Side-chain substitutions in a nanobody modelled against a WYL domain-containing protein

The nanobody covered a surface of a WYL domain-containing protein from Malonomonas rubra formed by several strands and a loop near the C-terminus. Aromatic, aliphatic and cysteine side chains lay there alongside polar groups. All structures were computed, and every statement about binding is a prediction from a modelled interface, not a measurement.

Target sequence: MNFTELISQAGRQRRTVRLTFRGKVDEQQVESAELEPYNTREFGGKVSLFCLDVERCVCLNVDLASIIDAEITNHSFKPRFPVAF

Starting nanobody sequence: QVQLQESGGGLVQPGGSLRLSCAASGLTSDFYQMSWYRQAPGKERELVATTFSPGDKTQYADSVKGRFTISRDNAKNTVSLQMNSLKPEDTAVYYCNLVAFDEVVFEEYWGQGTQVTVSS

Modelled complex:
């Protein structure tokens, strides 16, 4: 499933997203995080999401192809970087 | 290209204080996160304190809250970490980290690290 529009909508609305995604080293390992979404970038046919992990307070690039599920939360965020969807 | 230069590490007795500094040269973005991480031998690197620009949002590891203070000097693109009431458990190499957002790309930079030793 392609979650691009849902994530873009969350970013434009300043809402966090709960993502469930496969681990990079072990594809069977599933990770979950609440993220502030900022933009997507396509390079070489691969699309990555630039976001901030709210709980760990670290910036991430998440491969959209690794995403299993995405839900817009009821939490708002004040952007720390430009939101550009 | 951004370069990070750390200073202020050293040897101190328990209960003492140190002030670390990290200067970013070549930084052109107004949007960035600057952080201090630390790594003790045999342990994973951990976030100690972080701050964002613009704004004044800060966050600290629970183990250092109330003892450490991160501050930012925008005119010099410098972040400092004031470390008070130091404990032997604070002994580690401290690394400066910068994540800068430039248009639609972010880049991450690391300093070489500065040793902090708290000897009991």
């Amino acid at each position: 499933m392609n979650f691009t529009e849902l994530i873009s909508q969350a970013g434009r609305q300043r809402r966090t997203v709960r993502l469930t995604f496969r681990g990079k080293v072990d594809e069977q390992q599933v990770e979950s995080a609440e993220l502030e979404p900022y933009n997507t970038r396509e390079f070489g046919g691969k699309v990555s999401l630039f976001c901030l992990d709210v709980e760990r307070c670290v910036c991430l690039n998440v491969d959209l192809a690794s995403i299993i599920d995405a839900e817009i939360t009821n939490h708002s965020f004040k952007p720390r970087f430009p939101v550009a969807f | 290209q951004v370069q990070l230069q750390e200073s202020g590490g050293g040897l101190v007795q328990p209960g003492g204080s140190l002030r670390l500094s990290c200067a970013a040269s070549g930084l052109t973005s107004d949007f960035y996160q600057m952080s201090w991480y630390r790594q003790a031998p045999g342990k994973e690197r951990e976030l100690v304190a972080t701050t964002f620009s613009p704004g004044d949002k800060t966050q600290y590891a629970d183990s250092v809250k109330g003892r450490f203070t991160i501050s930012r000097d925008n005119a010099k693109n410098t972040v400092s970490l004031q470390m008070n009431s130091l404990k032997p458990e604070d002994t580690a190499v401290y690394y400066c980290n910068l994540v800068a957002f430039d248009e639609v790309v972010f880049e991450e930079y690391w300093g070489q690290g500065t040793q902090v030793t708290v000897s009991s």

Numbering ran sequentially along each chain, without an antibody scheme. Substitutions were made only in the binder, and each mutant was compared with the parent sequence, meaning the best design up to that point.

(1) Changing phenylalanine 31 to tyrosine, glycine 55 to tyrosine and valine 104 to glycine gave a predicted gain. In CDR1, Tyr31 preserved the packing on target Phe81 and Pro82. In CDR2, Tyr55 reached target Arg80, where glycine had made no lasting contact. In CDR3, Val104 had only grazed the target, whereas Gly104 formed a backbone hydrogen bond to target Asn39, and neighbouring residues repacked. No substitution could be credited alone, and all three were carried forward.

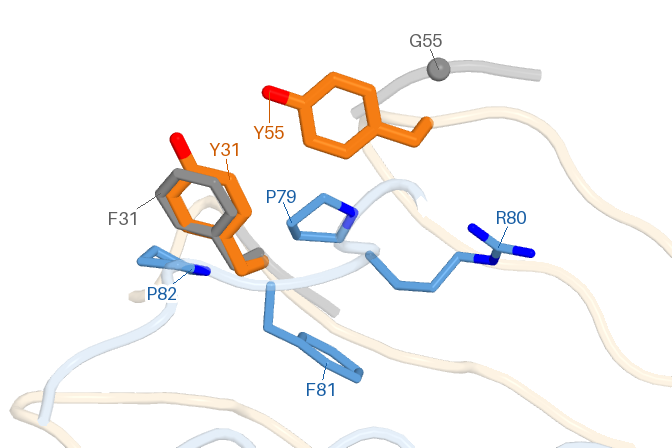
Phenylalanine 31 to tyrosine and glycine 55 to tyrosine near target Pro79 to Pro82, with old side chains gray, new ones orange and target residues blue. Throughout, dashed lines are the polar contacts of just the one model drawn; the text follows the consensus of the predictions, so the two can differ.

(2) With phenylalanine 52 to leucine, tyrosine 55 to phenylalanine and phenylalanine 101 to tyrosine, computed binding went down sharply. CDR2 Phe52 had spanned target Leu52, Cys57, Arg80 and Phe81, but leucine reached only Leu52 and Phe81. Binder Phe55 stayed against target Arg80, while CDR3 Tyr101 gave up target Tyr38 and hydrogen-bonded to the Pro82 backbone. The lost aromatic packing may have outweighed the new contacts.

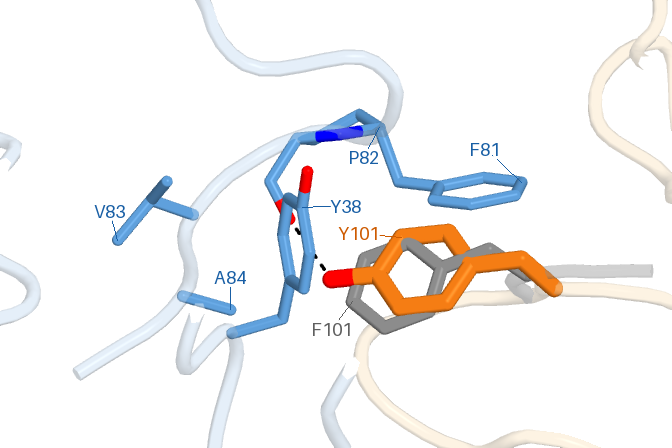
Phenylalanine 101 to tyrosine beside target Tyr38, Phe81 and Pro82.

(3) The mutant carrying phenylalanine 101 to tyrosine and valine 105 to leucine was a poorer predicted binder. Of target Tyr38, Phe81 and Pro82, position 101 retained only the proline. Of target Arg41, Phe43 and Phe50, position 105 retained only the arginine. Both slightly larger CDR3 side chains thus lost aromatic partners, suggesting a worse fit.

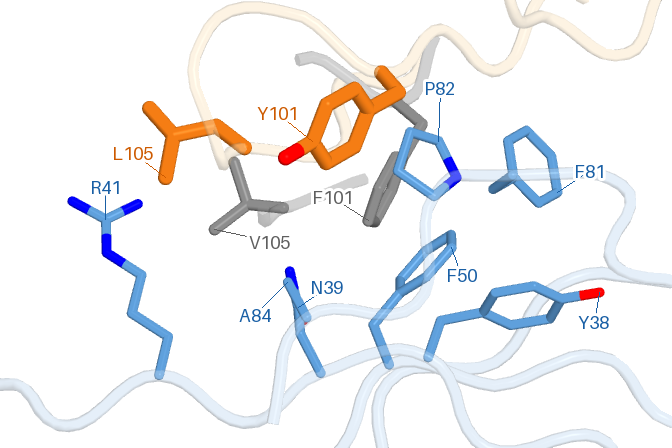
Phenylalanine 101 to tyrosine and valine 105 to leucine near target Tyr38, Arg41, Phe50 and Pro82.

(4) Tyrosine 32 to valine, valine 105 to lysine and phenylalanine 106 to methionine together produced a large predicted loss. No reliable complex was obtained. In the parent, CDR1 Tyr32 had only brushed the target, but CDR3 Phe106 had rested on target Phe50, Cys51, Cys59 and Phe81. Removing that ring, or placing a positive lysine near target Arg41, could have been responsible.

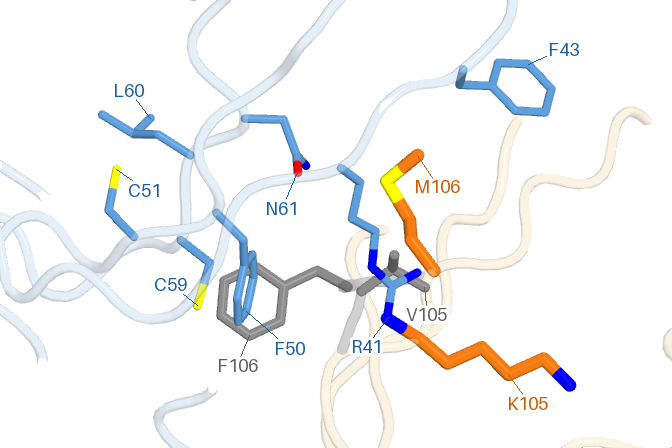
Valine 105 to lysine and phenylalanine 106 to methionine near target Arg41, Phe50 and Cys59.

(5) The combination of tyrosine 32 to aspartate, threonine 50 to tyrosine and glycine 104 to serine scored far below the parent. The model could not place this mutant with confidence. CDR2 Thr50 had packed on target Cys57 and Gly104 had bonded to target Asn39, so added bulk might have disturbed either contact, although the new aspartate could also have contributed.

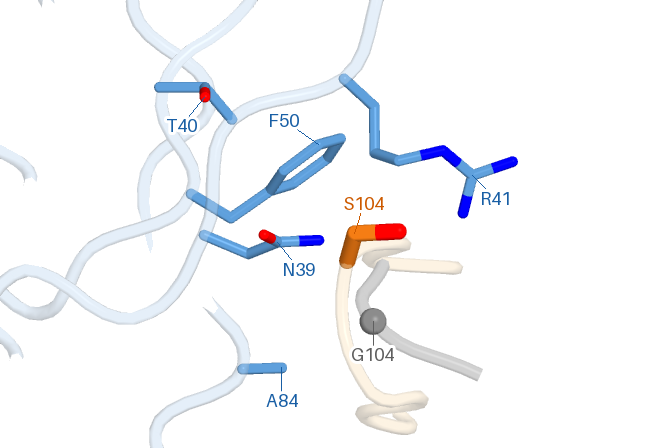
Glycine 104 to serine, overlaid on the parent pose near target Asn39 and Arg41.

(6) Serine 53 to threonine with glycine 104 to aspartate was predicted to be strongly deleterious. The binding pose was uncertain. CDR2 Ser53 had scarcely touched target Arg80, which made loss of the glycine beside target Asn39 the likelier, though unproven, cause.

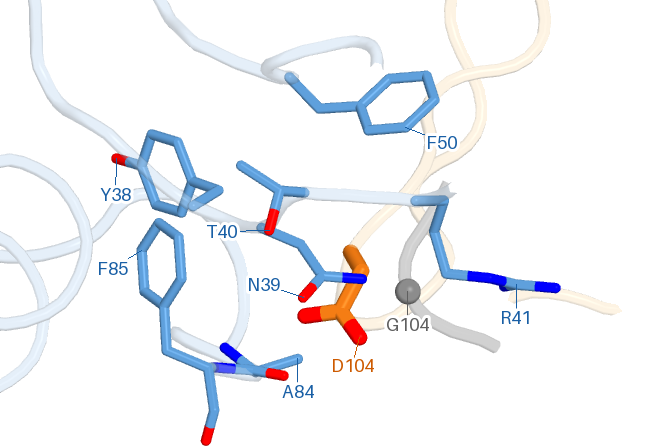
Glycine 104 to aspartate, overlaid on the parent pose near target Asn39 and Arg41.

(7) Glutamine 33 to arginine alone caused a large predicted loss. CDR1 Gln33 had hydrogen-bonded to the backbone of target Cys57, and the mutant had no dependable pose. Arginine can also donate hydrogen bonds, but its length and charge probably did not suit a site beside a strand.

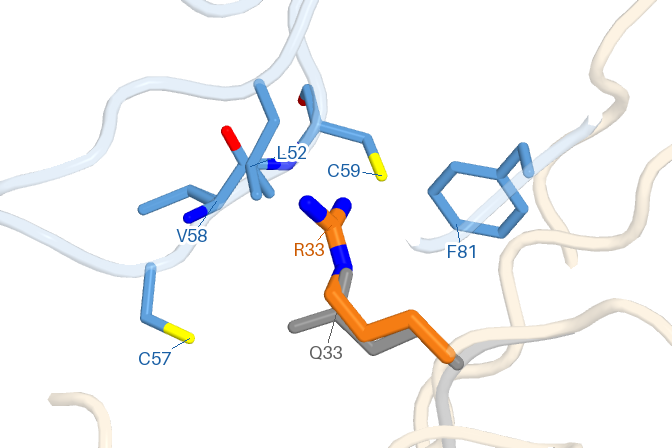
Glutamine 33 to arginine, overlaid on the parent pose near target Cys57 and Cys59.

(8) Computed binding went down with phenylalanine 101 to valine. The smaller side chain touched target Phe50 and Phe81 but no longer Tyr38 or Pro82, and binder Val105 and Phe106 also lost some packing. Hydrophobicity without the breadth of a ring appeared insufficient here.

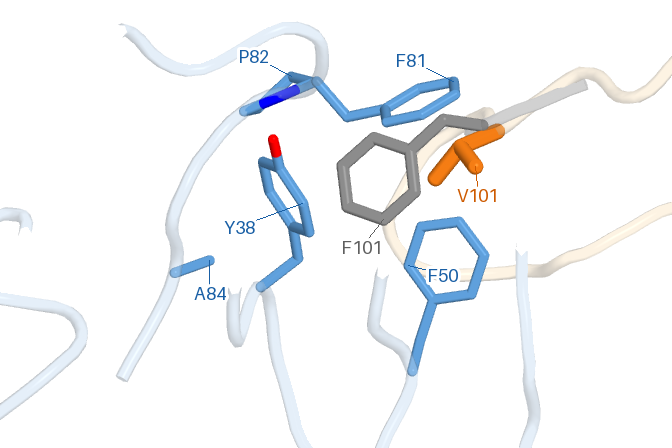
Phenylalanine 101 to valine among target Tyr38, Phe50, Phe81 and Pro82.

(9) Phenylalanine 101 to tryptophan made a better predicted binder. The indole kept the contacts with target Tyr38, Phe81 and Pro82 and added Asn39, suggesting that the larger ring bridged strand and loop more fully. This mutant became the parent sequence.

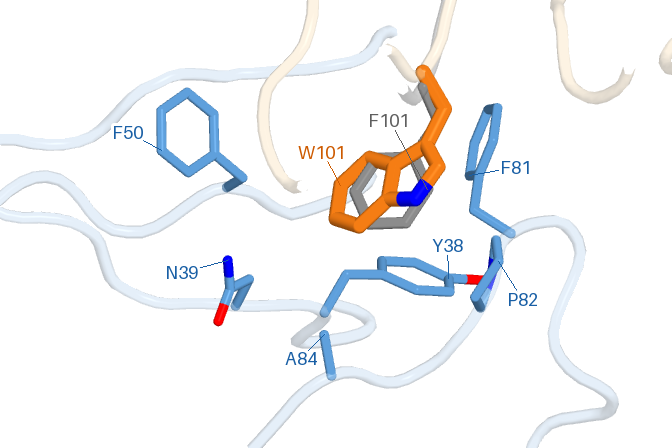
Phenylalanine 101 to tryptophan among target Tyr38, Asn39, Phe81 and Pro82.

(10) Threonine 50 to isoleucine was predicted to be strongly deleterious. Isoleucine still packed on target Cys57, but binder Gln33 lost its hydrogen bond to that residue's backbone. The bulkier, nonpolar side chain may have disturbed this neighbouring polar contact.

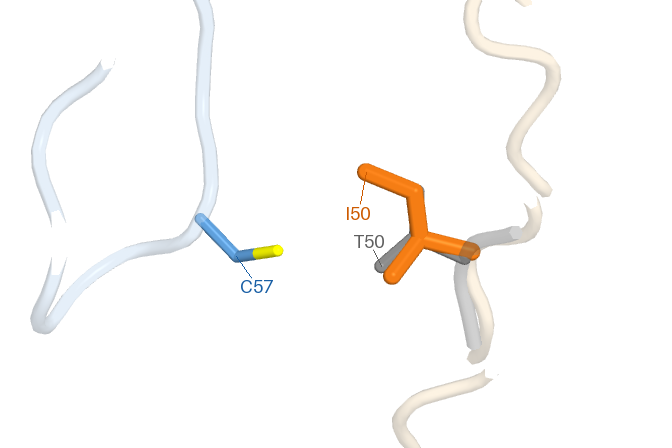
Threonine 50 to isoleucine beside target Cys57.

(11) Phenylalanine 106 to leucine was predicted to be roughly neutral. The binder shifted, with Leu106 keeping target Phe50 and Cys59 and exchanging Cys51 and Phe81 for Leu60 and Asn61. Binder Gln33 gained a hydrogen bond to the target Cys59 backbone, while several CDR2 contacts disappeared. These changes apparently balanced, and the parent was kept.

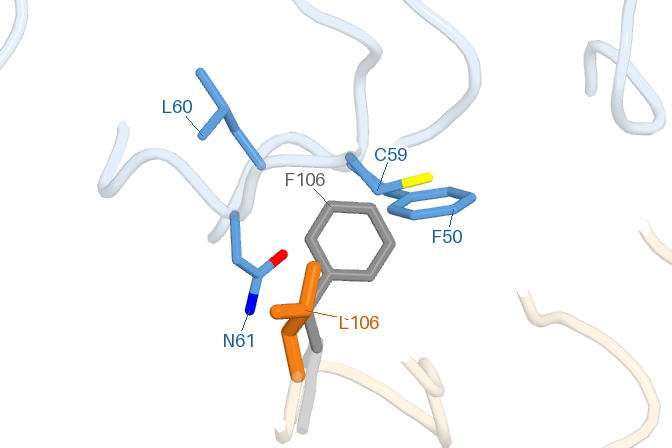
Phenylalanine 106 to leucine near target Phe50, Cys59, Leu60 and Asn61, with the parent overlaid on the new pose.

(12) Replacing glycine 104 with tyrosine sent computed binding far down. The backbone hydrogen bond to target Asn39 survived, and the ring packed on target Asn39 and Ala84. However, binder Trp101 lost target Asn39 and binder Val105 lost target Arg41, so the new side chain seemed to add contacts at its neighbours' expense.

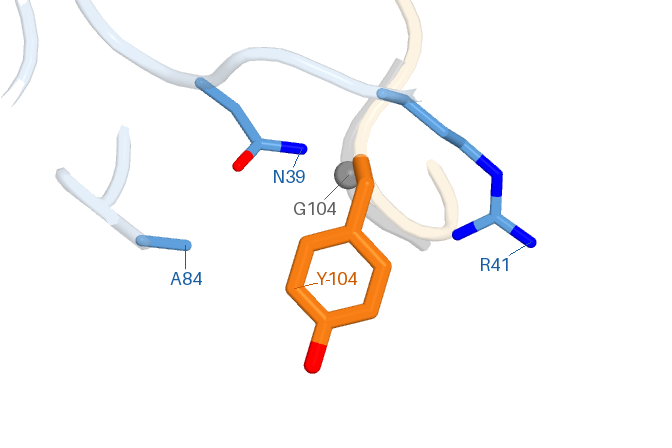
Glycine 104 to tyrosine near target Asn39, Arg41 and Ala84.

(13) Tyrosine 31 to methionine with tryptophan 101 to methionine gave a much poorer predicted binder. Met31 still lay on target Phe81 and Pro82, but Met101 held none of the indole's contacts steadily, and CDR2 contacts were also lost. The flexible chain at 101 was the more evident suspect, although it was not tested alone.

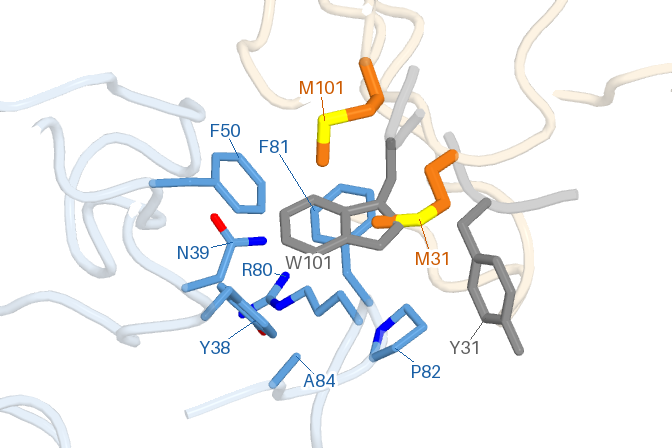
Tyrosine 31 to methionine and tryptophan 101 to methionine near target Tyr38, Phe81 and Pro82.

(14) A large predicted loss followed phenylalanine 52 to tyrosine, tyrosine 55 to phenylalanine and phenylalanine 106 to leucine. No trustworthy pose emerged. Because Leu106 alone had been tolerated, suspicion fell on the CDR2 pair, which had both packed on target Arg80. An added hydroxyl at binder position 52 may have fitted poorly beside target Leu52 and Phe81.

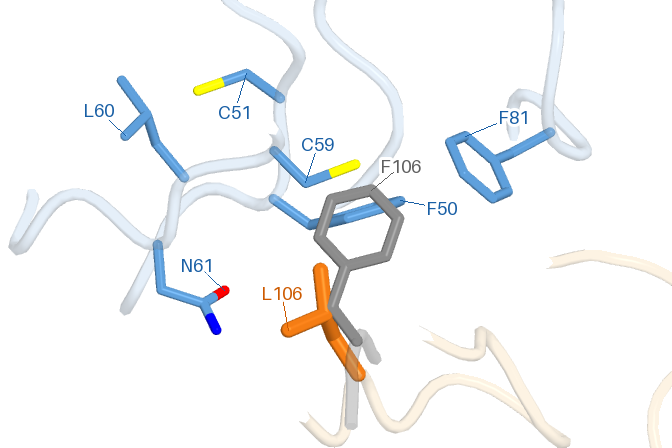
Phenylalanine 106 to leucine near target Phe50, Cys51, Cys59 and Phe81.

(15) The tryptophan 101 to glycine mutant scored far below the parent and could not be positioned reliably. The substitution removed the whole side chain that had joined target Tyr38 and Asn39 to Phe81 and Pro82, consistent with an anchoring role for the ring.

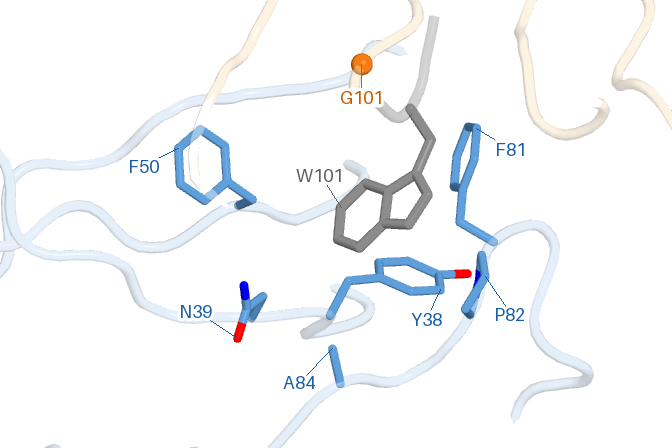
Tryptophan 101 to glycine, overlaid on the parent pose near target Tyr38, Asn39, Phe81 and Pro82.

(16) Proline 54 to serine with glutamine 59 to tryptophan was predicted to be beneficial. In CDR2, Ser54 lightly touched target Pro79 and Arg80, where proline had no stable contact. Binder Trp59 kept the packing on target Cys57 but lost the glutamine's hydrogen bond to the target Glu55 backbone. Binder Tyr55 gained target Lys78, and binder Lys57 no longer lay against target Arg80. Relief of that like-charge pairing or broader packing may have helped, and both substitutions entered the parent sequence.

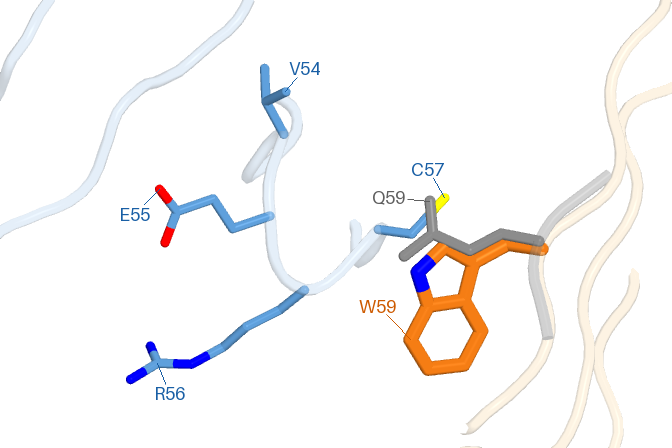
Glutamine 59 to tryptophan near target Glu55, Arg56 and Cys57.

(17) Computed binding went down steeply with threonine 50 to tyrosine and valine 99 to serine. The complex was not confidently modelled. Binder Thr50 and CDR3 Val99 had packed on target Cys57 and Cys59, respectively, so crowding at the first or lost nonpolar contact at the second was plausible.

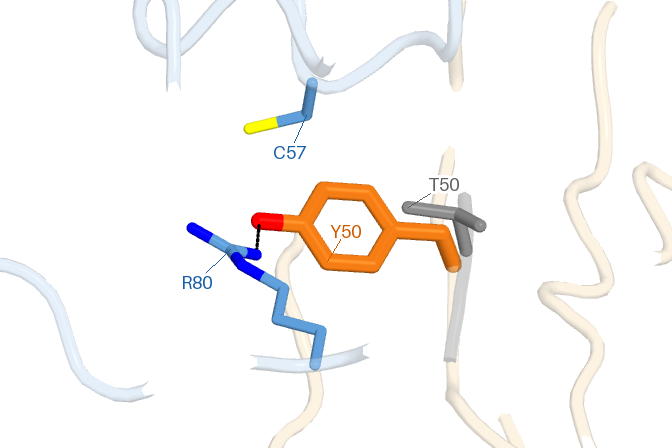
Threonine 50 to tyrosine near target Cys57 and Arg80.

(18) Tyrosine 31 to isoleucine yielded a far poorer predicted binder, with no settled pose. The ring had lain against target Phe81 and Pro82, and a branched aliphatic side chain presumably could not supply the same flat surface.

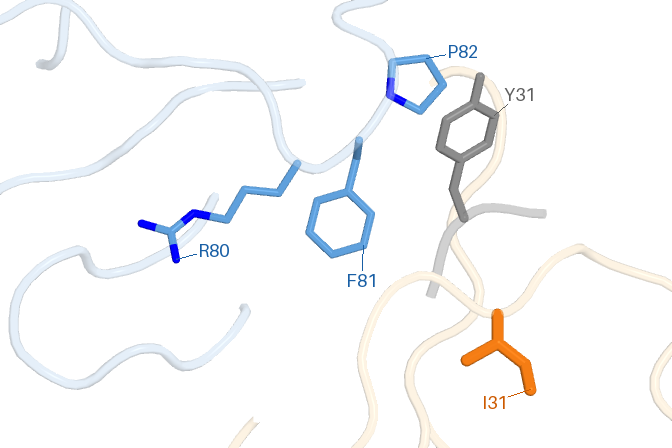
Tyrosine 31 to isoleucine, overlaid on the parent pose near target Arg80, Phe81 and Pro82.

(19) Glycine 104 to serine with phenylalanine 106 to leucine brought a large predicted loss. Ser104 lacked the backbone hydrogen bond to target Asn39, Leu106 retained only target Phe50, and binder Trp101 lost target Tyr38, Asn39 and Phe81. The earlier neutrality of Leu106 pointed towards the serine, although the parent had since changed.

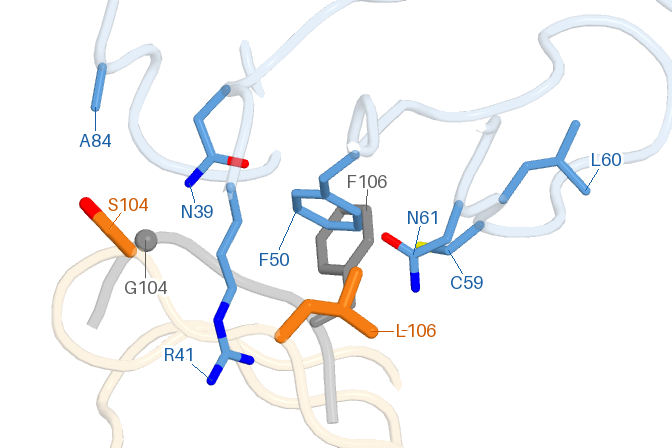
Glycine 104 to serine and phenylalanine 106 to leucine near target Asn39, Arg41, Phe50 and Cys59.

Mutant 16 was the best design overall, a far better predicted binder than the start, with a confidently modelled interface. It carried Tyr31, Ser54, Tyr55, Trp59, Trp101 and Gly104.

Final nanobody sequence: QVQLQESGGGLVQPGGSLRLSCAASGLTSDYYQMSWYRQAPGKERELVATTFSSYDKTWYADSVKGRFTISRDNAKNTVSLQMNSLKPEDTAVYYCNLVAWDEGVFEEYWGQGTQVTVSS

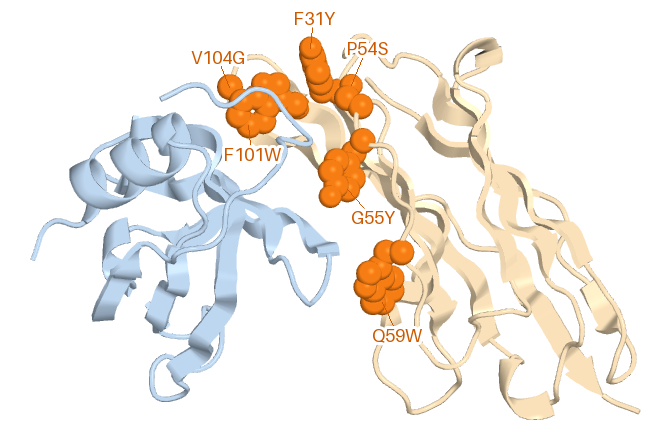
The final complex, with the target pale blue, the binder pale orange and side chains differing from the start shown as orange spheres.

The predictions favored aromatic side chains around target Phe81, at binder positions 31, 52 and 101, with tryptophan the best tested at 101. Along the target strands, they favored binder Gln33 bonding to the Cys57 backbone, a small threonine at binder position 50 and hydrophobic cover of target Phe50 and Cys59 from binder Val99, Val105 and Phe106, where leucine alone was tolerated at 106. Glycine was preferred at binder position 104, beside target Asn39. Binder Tyr55 on target Lys78 and Arg80 and binder Trp59 on target Cys57 were favored only as parts of combinations. The predictions argued against arginine at binder position 33, added bulk at 50 or 104, and replacing the rings at 31 or 101 with non-aromatic residues.